# Fitting a minibinder to a cyclic nucleotide-binding protein

The starting design is a helical, 89-residue minibinder that sits along a long helix of its target, a cyclic nucleotide-binding protein from Hyphomicrobiales. The structures and binding outcomes here all come from computation rather than experiment.

Target: MTLDADVARLARIPPFSMMPREAVQLVAFSCVKQRLRAGDVLFRAGDDGDAGYFVQSGAIVLEDARSGSARARRVGVGALIGETALYAPAVRRVDARAVEDVVLTRIPRETFRRVLAEFPEAAGKVRAALAARMQRLVEGLDAARARSIDAARSERAPT

Starting binder: MKKKFKELIKELSEEQRKIIAKLLKEQIEDGDYSSPESEDFDDDDILDYLDDFSTIASEESPGLPDEEEYKKLYNRMLKILKQFIEERR

Backbone model:
Amino acid sequence: MTLDADVARLARIPPFSMMPREAVQLVAFSCVKQRLRAGDVLFRAGDDGDAGYFVQSGAIVLEDARSGSARARRVGVGALIGETALYAPAVRRVDARAVEDVVLTRIPRETFRRVLAEFPEAAGKVRAALAARMQRLVEGLDAARARSIDAARSERAPT
Amino acid sequence: MKKKFKELIKELSEEQRKIIAKLLKEQIEDGDYSSPESEDFDDDDILDYLDDFSTIASEESPGLPDEEEYKKLYNRMLKILKQFIEERR
Repeated sequence: MTLDADVARLARIPPFSMMPREAVQLVAFSCVKQRLRAGDVLFRAGDDGDAGYFVQSGAIVLEDARSGSARARRVGVGALIGETALYAPAVRRVDARAVEDVVLTRIPRETFRRVLAEFPEAAGKVRAALAARMQRLVEGLDAARARSIDAARSERAPT
Repeated sequence: MKKKFKELIKELSEEQRKIIAKLLKEQIEDGDYSSPESEDFDDDDILDYLDDFSTIASEESPGLPDEEEYKKLYNRMLKILKQFIEERR
């Protein structure tokens, strides 16, 4: 797949969709592709996460040992695996295993940080998008609580 | 931050946990979570998701959220969870 195609795919999804094309190009140019064979393990739950992975071809299965195979999830081309690891050190929460031959773009957290340092406007947009995700959760919880008060005829609503 | 949520989540009713789990499931776009196809989003899933935001908020890096911005949102979520608990007493 060409670099222009790689950039176009990456730019479709957050956080890269928040970034100017030059910043996304720098990410794509600075990262290497990683190839896995069917059955290969990308990472296991409990591993330290230092990179995100963008699926260029093939598919990965994500499995949570706490719930067994019933919670397994297949992700394919265009998926970003391990987004949290781009932002901060975090442990992997699932096993990730190739279910067919896979090509991934490996995006190290330090590479992502260097690109954001070079593009302050992009960094601001990524920051705003992350805050907006948490704000939506807060608003949803508040709305759900308000419906619960109405149903129970509770007189106390915190402000 | 993670310890305060853990204490509150233990006190929630099963119905309250389902409401929270549904809201969190709608926010998940990251391939670190296996449960988007499942209706089950247990206490560990809730803690893991909230811990991600706490971890991001504590990271000092250009253009990433600062601790004060997330601290306001975190405290708001704590207040709402406490109110859920008080409503069920």

Binder helices 2, 3 and 4 cover a hydrophobic stripe running from target L130 to A144, while helix 3's aspartates pair with target R66, R71 and R93. Each mutant is compared with the parent, the best design so far. Edits always refer to binder residues.

## Helices 2 and 4 and nearby loops

What happens with D30->K and S38->Q?

Result: The mutant ranks lower. D30, in helix 2, makes a backbone hydrogen bond to target R73 and lies near target E83; loop residue S38 has no stable partner. Lysine might seem to suit E83, but the mutant cannot be placed reliably, leaving the loss unexplained.

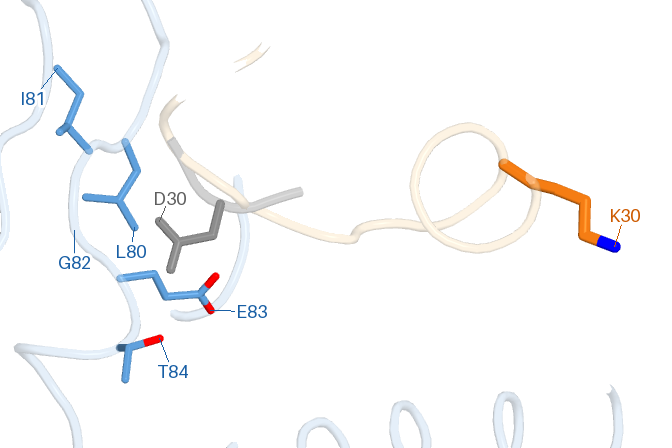
D30->K overlaid on the parent's pose near target G82 and E83, with the old side chain gray, the new one orange and target residues blue. Throughout, dashed lines are the polar contacts of just the one model drawn; the description keeps to bonds found in a majority of the models.

How does I20->Y fare in helix 2?

Result: Predicted affinity decreases sharply. I20 rests against target L141, whereas the mutant has no dependable binding mode. Tyrosine may be too bulky here.

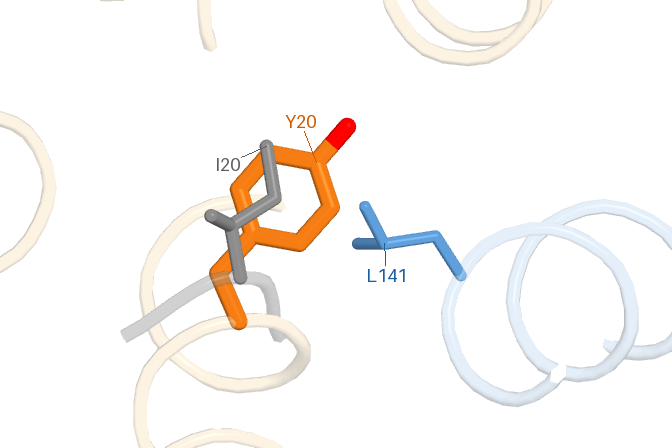
I20->Y beside target L141.

What about E37->Q, E69->D and I80->K together?

Result: Predicted binding is much weaker, and the pose becomes uncertain. Loop residue E37 has no lasting contact. In helix 4, E69 pairs with target R127, and I80 lies against target V138, L141 and D142. Putting charge beside those hydrophobic residues is a plausible culprit, though not isolated.

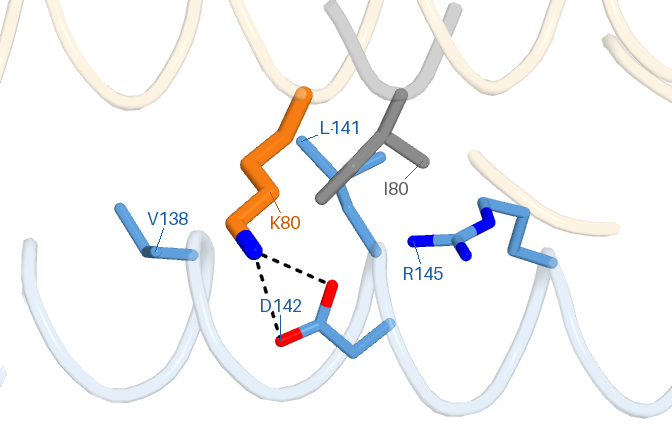
I80->K with target V138, L141, D142 and R145.

What does Y70->E do in helix 4?

Result: It is expected to hurt badly. Y70 covers target L130, A131 and M134 and hydrogen-bonds to A131's backbone. No convincing complex emerges with glutamate, probably because this nonpolar patch accommodates charge poorly.

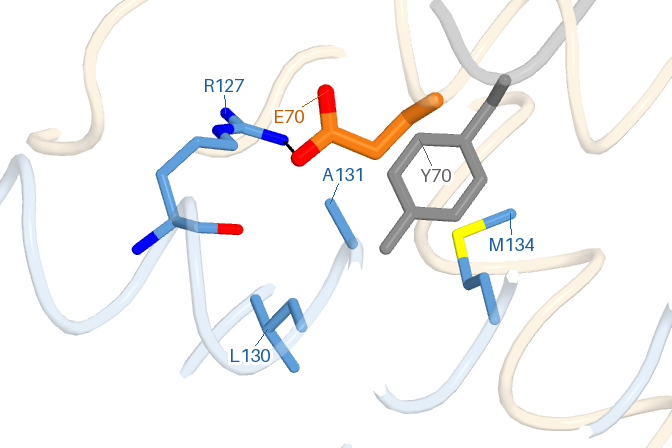
Y70->E facing target R127, L130, A131 and M134.

## The core along helices 3 and 4

How does T55->I compare in helix 3?

Result: It ranks lower. T55 grazes target A88 and P89; isoleucine also skims T84, A90 and R93 without settling against them. Elsewhere, binder D32 approaches the like-charged target E83, but hydrophobic contacts are gained too, so the cause is unclear.

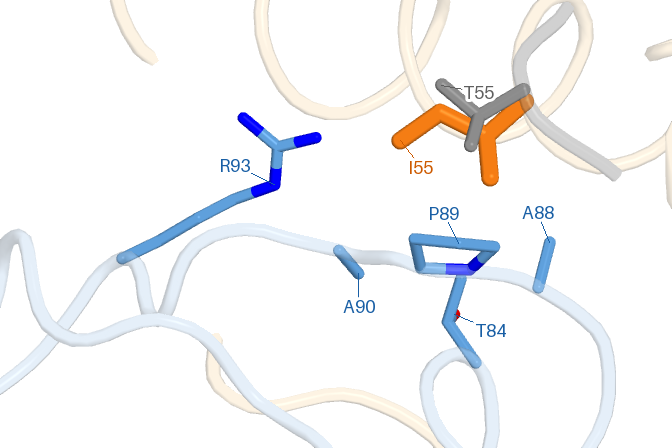
T55->I near target T84, A88, P89 and R93.

Does Y74->F in helix 4 matter?

Result: Predicted affinity decreases. Y74 only brushes target M134, yet removing its hydroxyl leaves the pose unresolved. That faint contact does not explain the outcome.

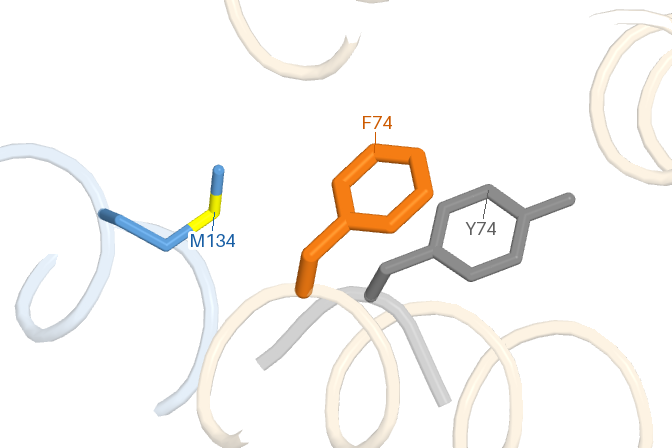
Y74->F next to target M134.

And L24->V, F53->I and Y74->H?

Result: Predicted binding is weaker, with no trustworthy pose. L24 in helix 2 meets target L137, F53 in helix 3 lies on target R133 and M134, and Y74 skims M134. All the replacements are smaller and may leave gaps.

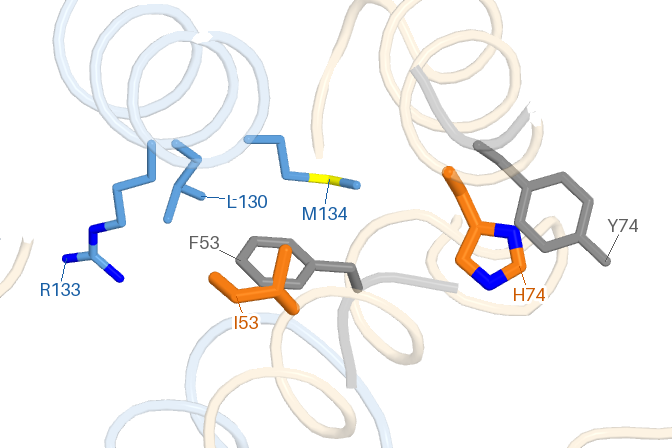
F53->I and Y74->H around target L130, R133 and M134.

What comes of M77->P with F84->R in helix 4?

Result: The mutant ranks far lower and cannot be positioned with confidence. M77 contacts target M134, L137 and V138; F84 contacts target A144 and R145. Proline could disrupt the helix, and arginine could repel R145.

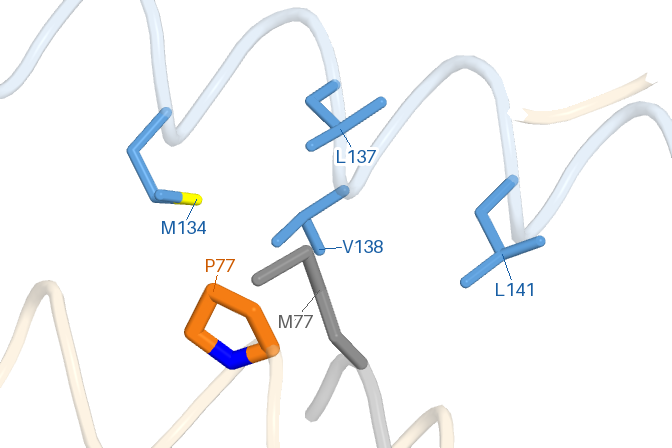
M77->P opposite target M134, L137, V138 and L141.

## The edges of the interface

What is the effect of K22->E and L64->I?

Result: Predicted affinity increases, making this the new parent. In helix 2, K22 has no regular partner, while glutamate just reaches target R147, a complementary charge. In the loop before helix 4, L64 touches target Y87, whereas isoleucine meets R127. The pose also shifts: binder I19 and L23 gain target A144, and L23 leaves L141. Neither edit can claim sole credit.

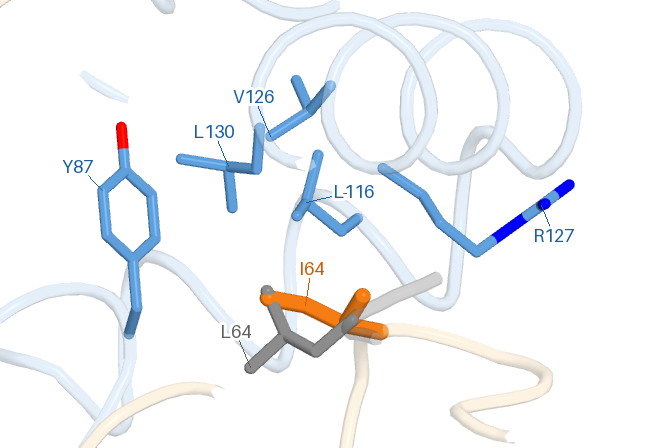
L64->I among target Y87, V126, R127 and L130.

How does E29->G play out in helix 2?

Result: Predicted binding is far weaker. In the current parent, E29 forms a salt bridge with target R136. Glycine cannot, and may also loosen the helix; the mutant's placement is uncertain.

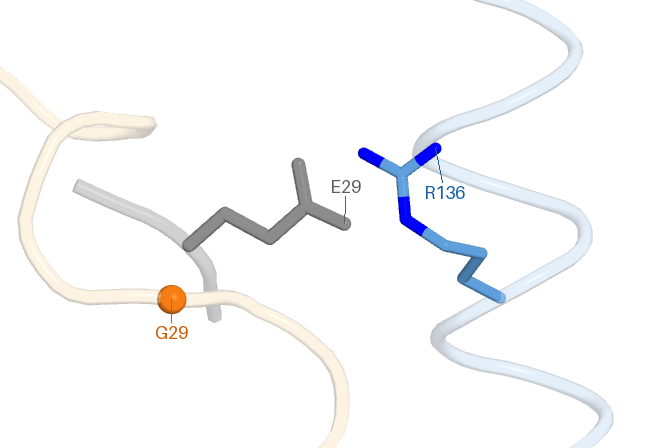
E29->G beside target R136.

What about E22->V plus L50->F?

Result: The pair is expected to hurt considerably, and no reliable pose appears. Valine removes the charge near target R147. L50, in helix 3, nestles against target L137 and L141, where phenylalanine may crowd the fit.

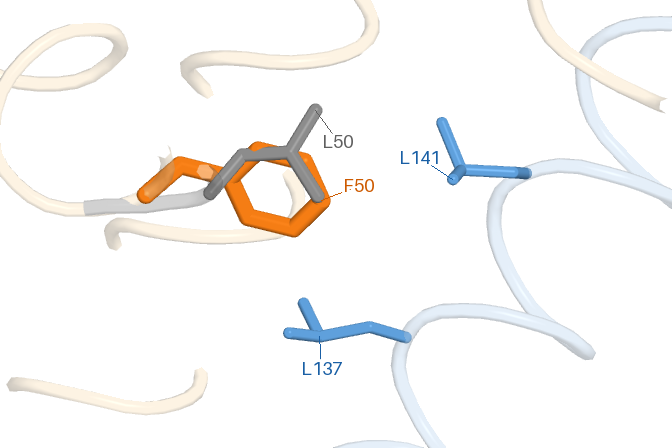
L50->F against target L137 and L141.

Where does the loop edit D32->Y rank?

Result: It ranks lower. D32 pairs with target R136 and lies against R133, with a backbone hydrogen bond to it. Tyrosine merely grazes target E83, suggesting that these arginines favor an acidic neighbor.

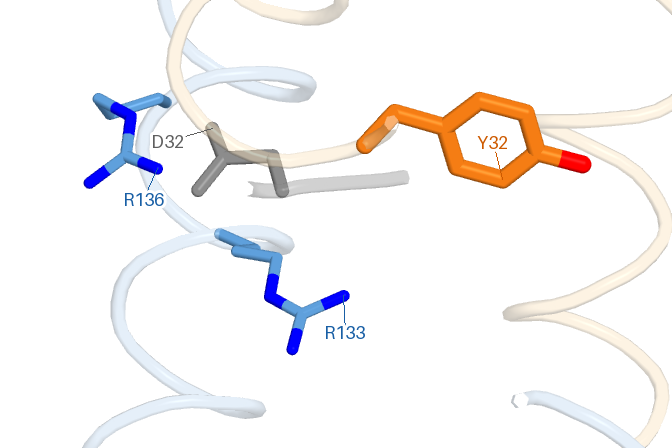
D32->Y near target R133 and R136.

What does I19->T change in helix 2?

Result: Predicted affinity is about the same, and the parent keeps I19. Both side chains contact target A144 and R147, perhaps because their similar branched shapes suffice at this edge.

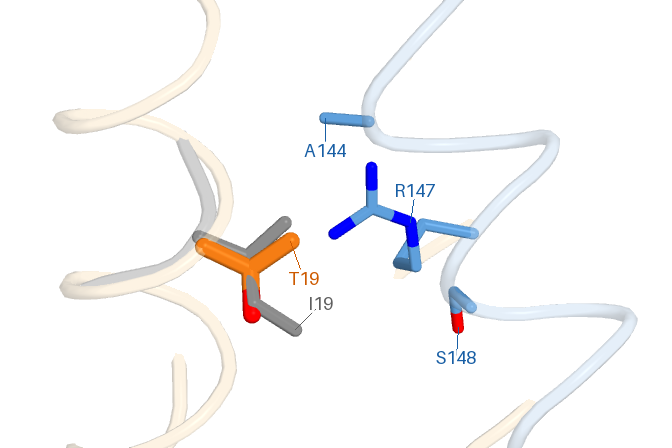
I19->T alongside target A144, R147 and S148.

How do D48->E and R88->H fare?

Result: Predicted binding is weaker. D48, in helix 3, bridges to target R66 and R93, but the longer glutamate retains only R93. Near the binder's end, histidine preserves R88's hydrogen bond to target S148. The missing R66 bridge may matter, though binder I56 and E69 also lose contacts.

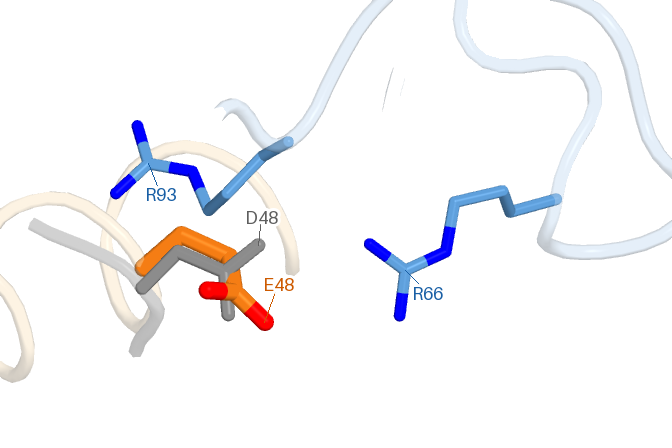
D48->E with target R66 and R93.

## The central patch and its flanking loops

What happens with Y70->L?

Result: The mutant ranks higher and becomes the parent. Leucine gives up tyrosine's contact with target R127, including a hydrogen bond to its backbone, but still covers L130, A131 and M134. Given glutamate's earlier showing, nonpolar coverage seems more important here than hydrogen bonding.

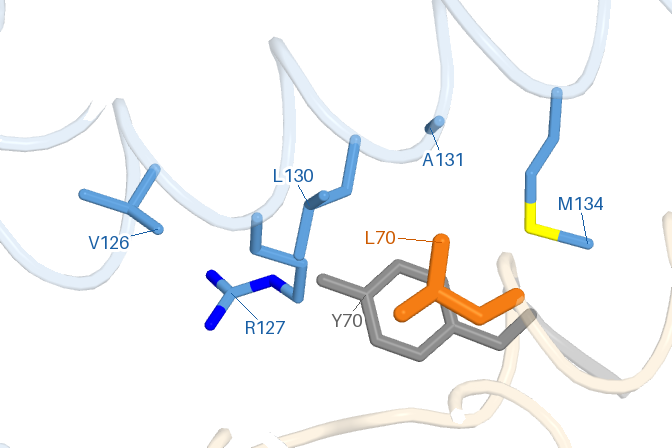
Y70->L facing target R127, L130, A131 and M134.

What follows from S61->E, G63->V and F84->M?

Result: The combination is expected to help and is carried forward. In the loop before helix 4, S61 skims target Y87 and A88, whereas E61 makes a backbone hydrogen bond to R113. V63 trades glycine's backbone bond with target Y87 for contact with Y87, R109, F112 and R113. M84 keeps target A144 and R145 but drops S148. Filling the pocket with valine is a likely, unisolated contributor.

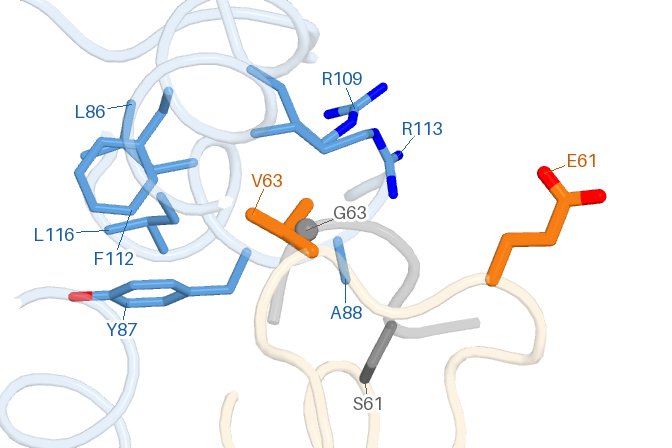
G63->V and S61->E near target Y87, R109, F112 and R113.

How about I64->R, M84->N and E87->Q?

Result: Predicted affinity decreases steeply, leaving no dependable pose. I64 now sits among target Y87, V126, R127 and L130, probably a poor home for positive charge. In helix 4, asparagine offers target A144 and R145 less nonpolar surface, and glutamine cannot keep E87's salt bridge to R145.

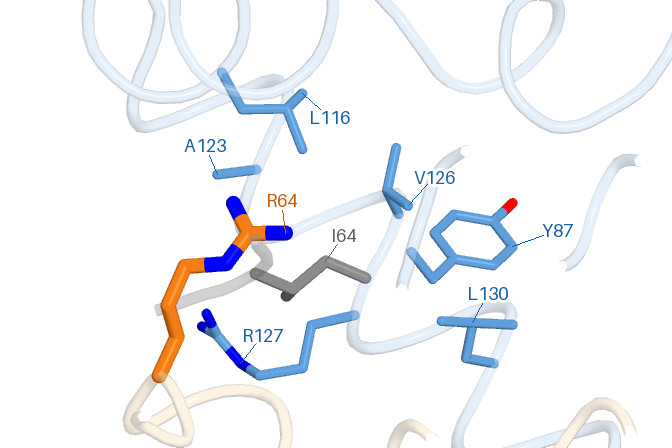
I64->R overlaid on the parent's pose near target Y87, V126, R127 and L130.

What do G31->L, F53->Y and E59->S bring?

Result: Predicted binding is stronger, and the edits are kept. Y53 retains phenylalanine's contacts with target R133, M134 and L137 and adds a hydrogen bond to R133. In the loops, L31 brushes target R133 and R136 where glycine had no steady partner, and S59 touches target A88 and P89 more lightly than glutamate did. The new hydrogen bond may help, but it is not tested alone.

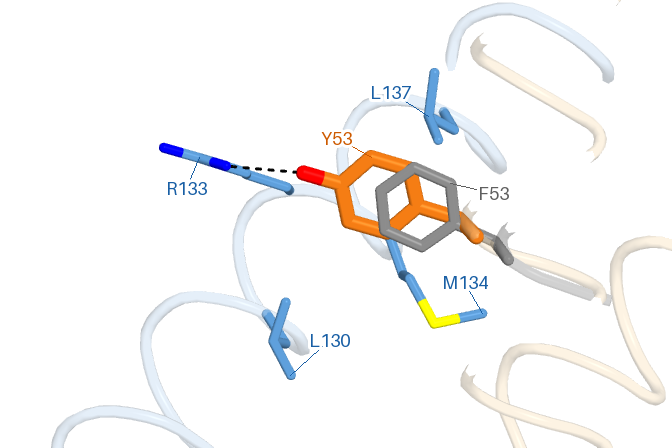
F53->Y with target L130, R133, M134 and L137.

## What this target wants

That last mutant is the best overall and ranks far higher than the start, with a confidently predicted interface. It carries K22->E, G31->L, F53->Y, E59->S, S61->E, G63->V, L64->I, Y70->L and F84->M.

Final binder: MKKKFKELIKELSEEQRKIIAELLKEQIEDLDYSSPESEDFDDDDILDYLDDYSTIASSEEPVIPDEEELKKLYNRMLKILKQMIEERR

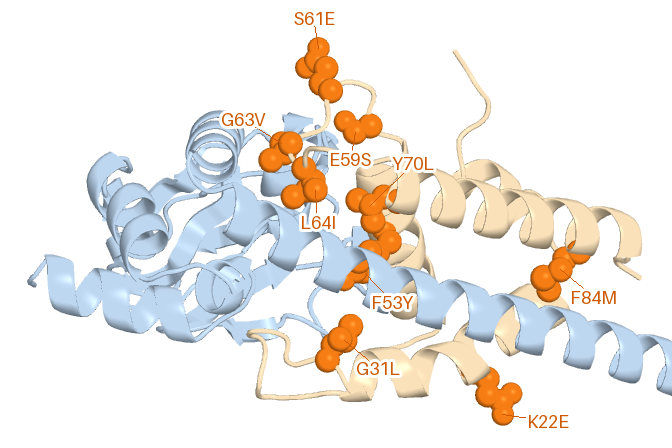
The final complex, with the target pale blue, the binder pale orange and side chains that differ from the start as orange spheres.

The predictions favor a well-fitted hydrophobic core. Binder I20, L24, L50, L70, L73, M77 and I80 cover the target stripe from L130 to A144, and M84 lies against target R145. Binder V63 and I64 extend nonpolar coverage around target Y87, while an aromatic residue at 53, tyrosine in the best design, suits target R133 and M134.

Around this core, the predictions favor acids facing the target's arginines: binder E22 near R147, D45 at R71, D48 at R66 and R93, D51 and D52 at R93, and E87 at R145. Binder E29, D32 and Y74 also appear worth keeping, although none has a firm target contact in the final model.

The changes to avoid are charge in the core (binder 64, 70 and 80), aromatic bulk at 20 or 50, and glycine or proline within the contacting helices. The evidence is clearest at 20, 29 and 70, where edits are tested alone.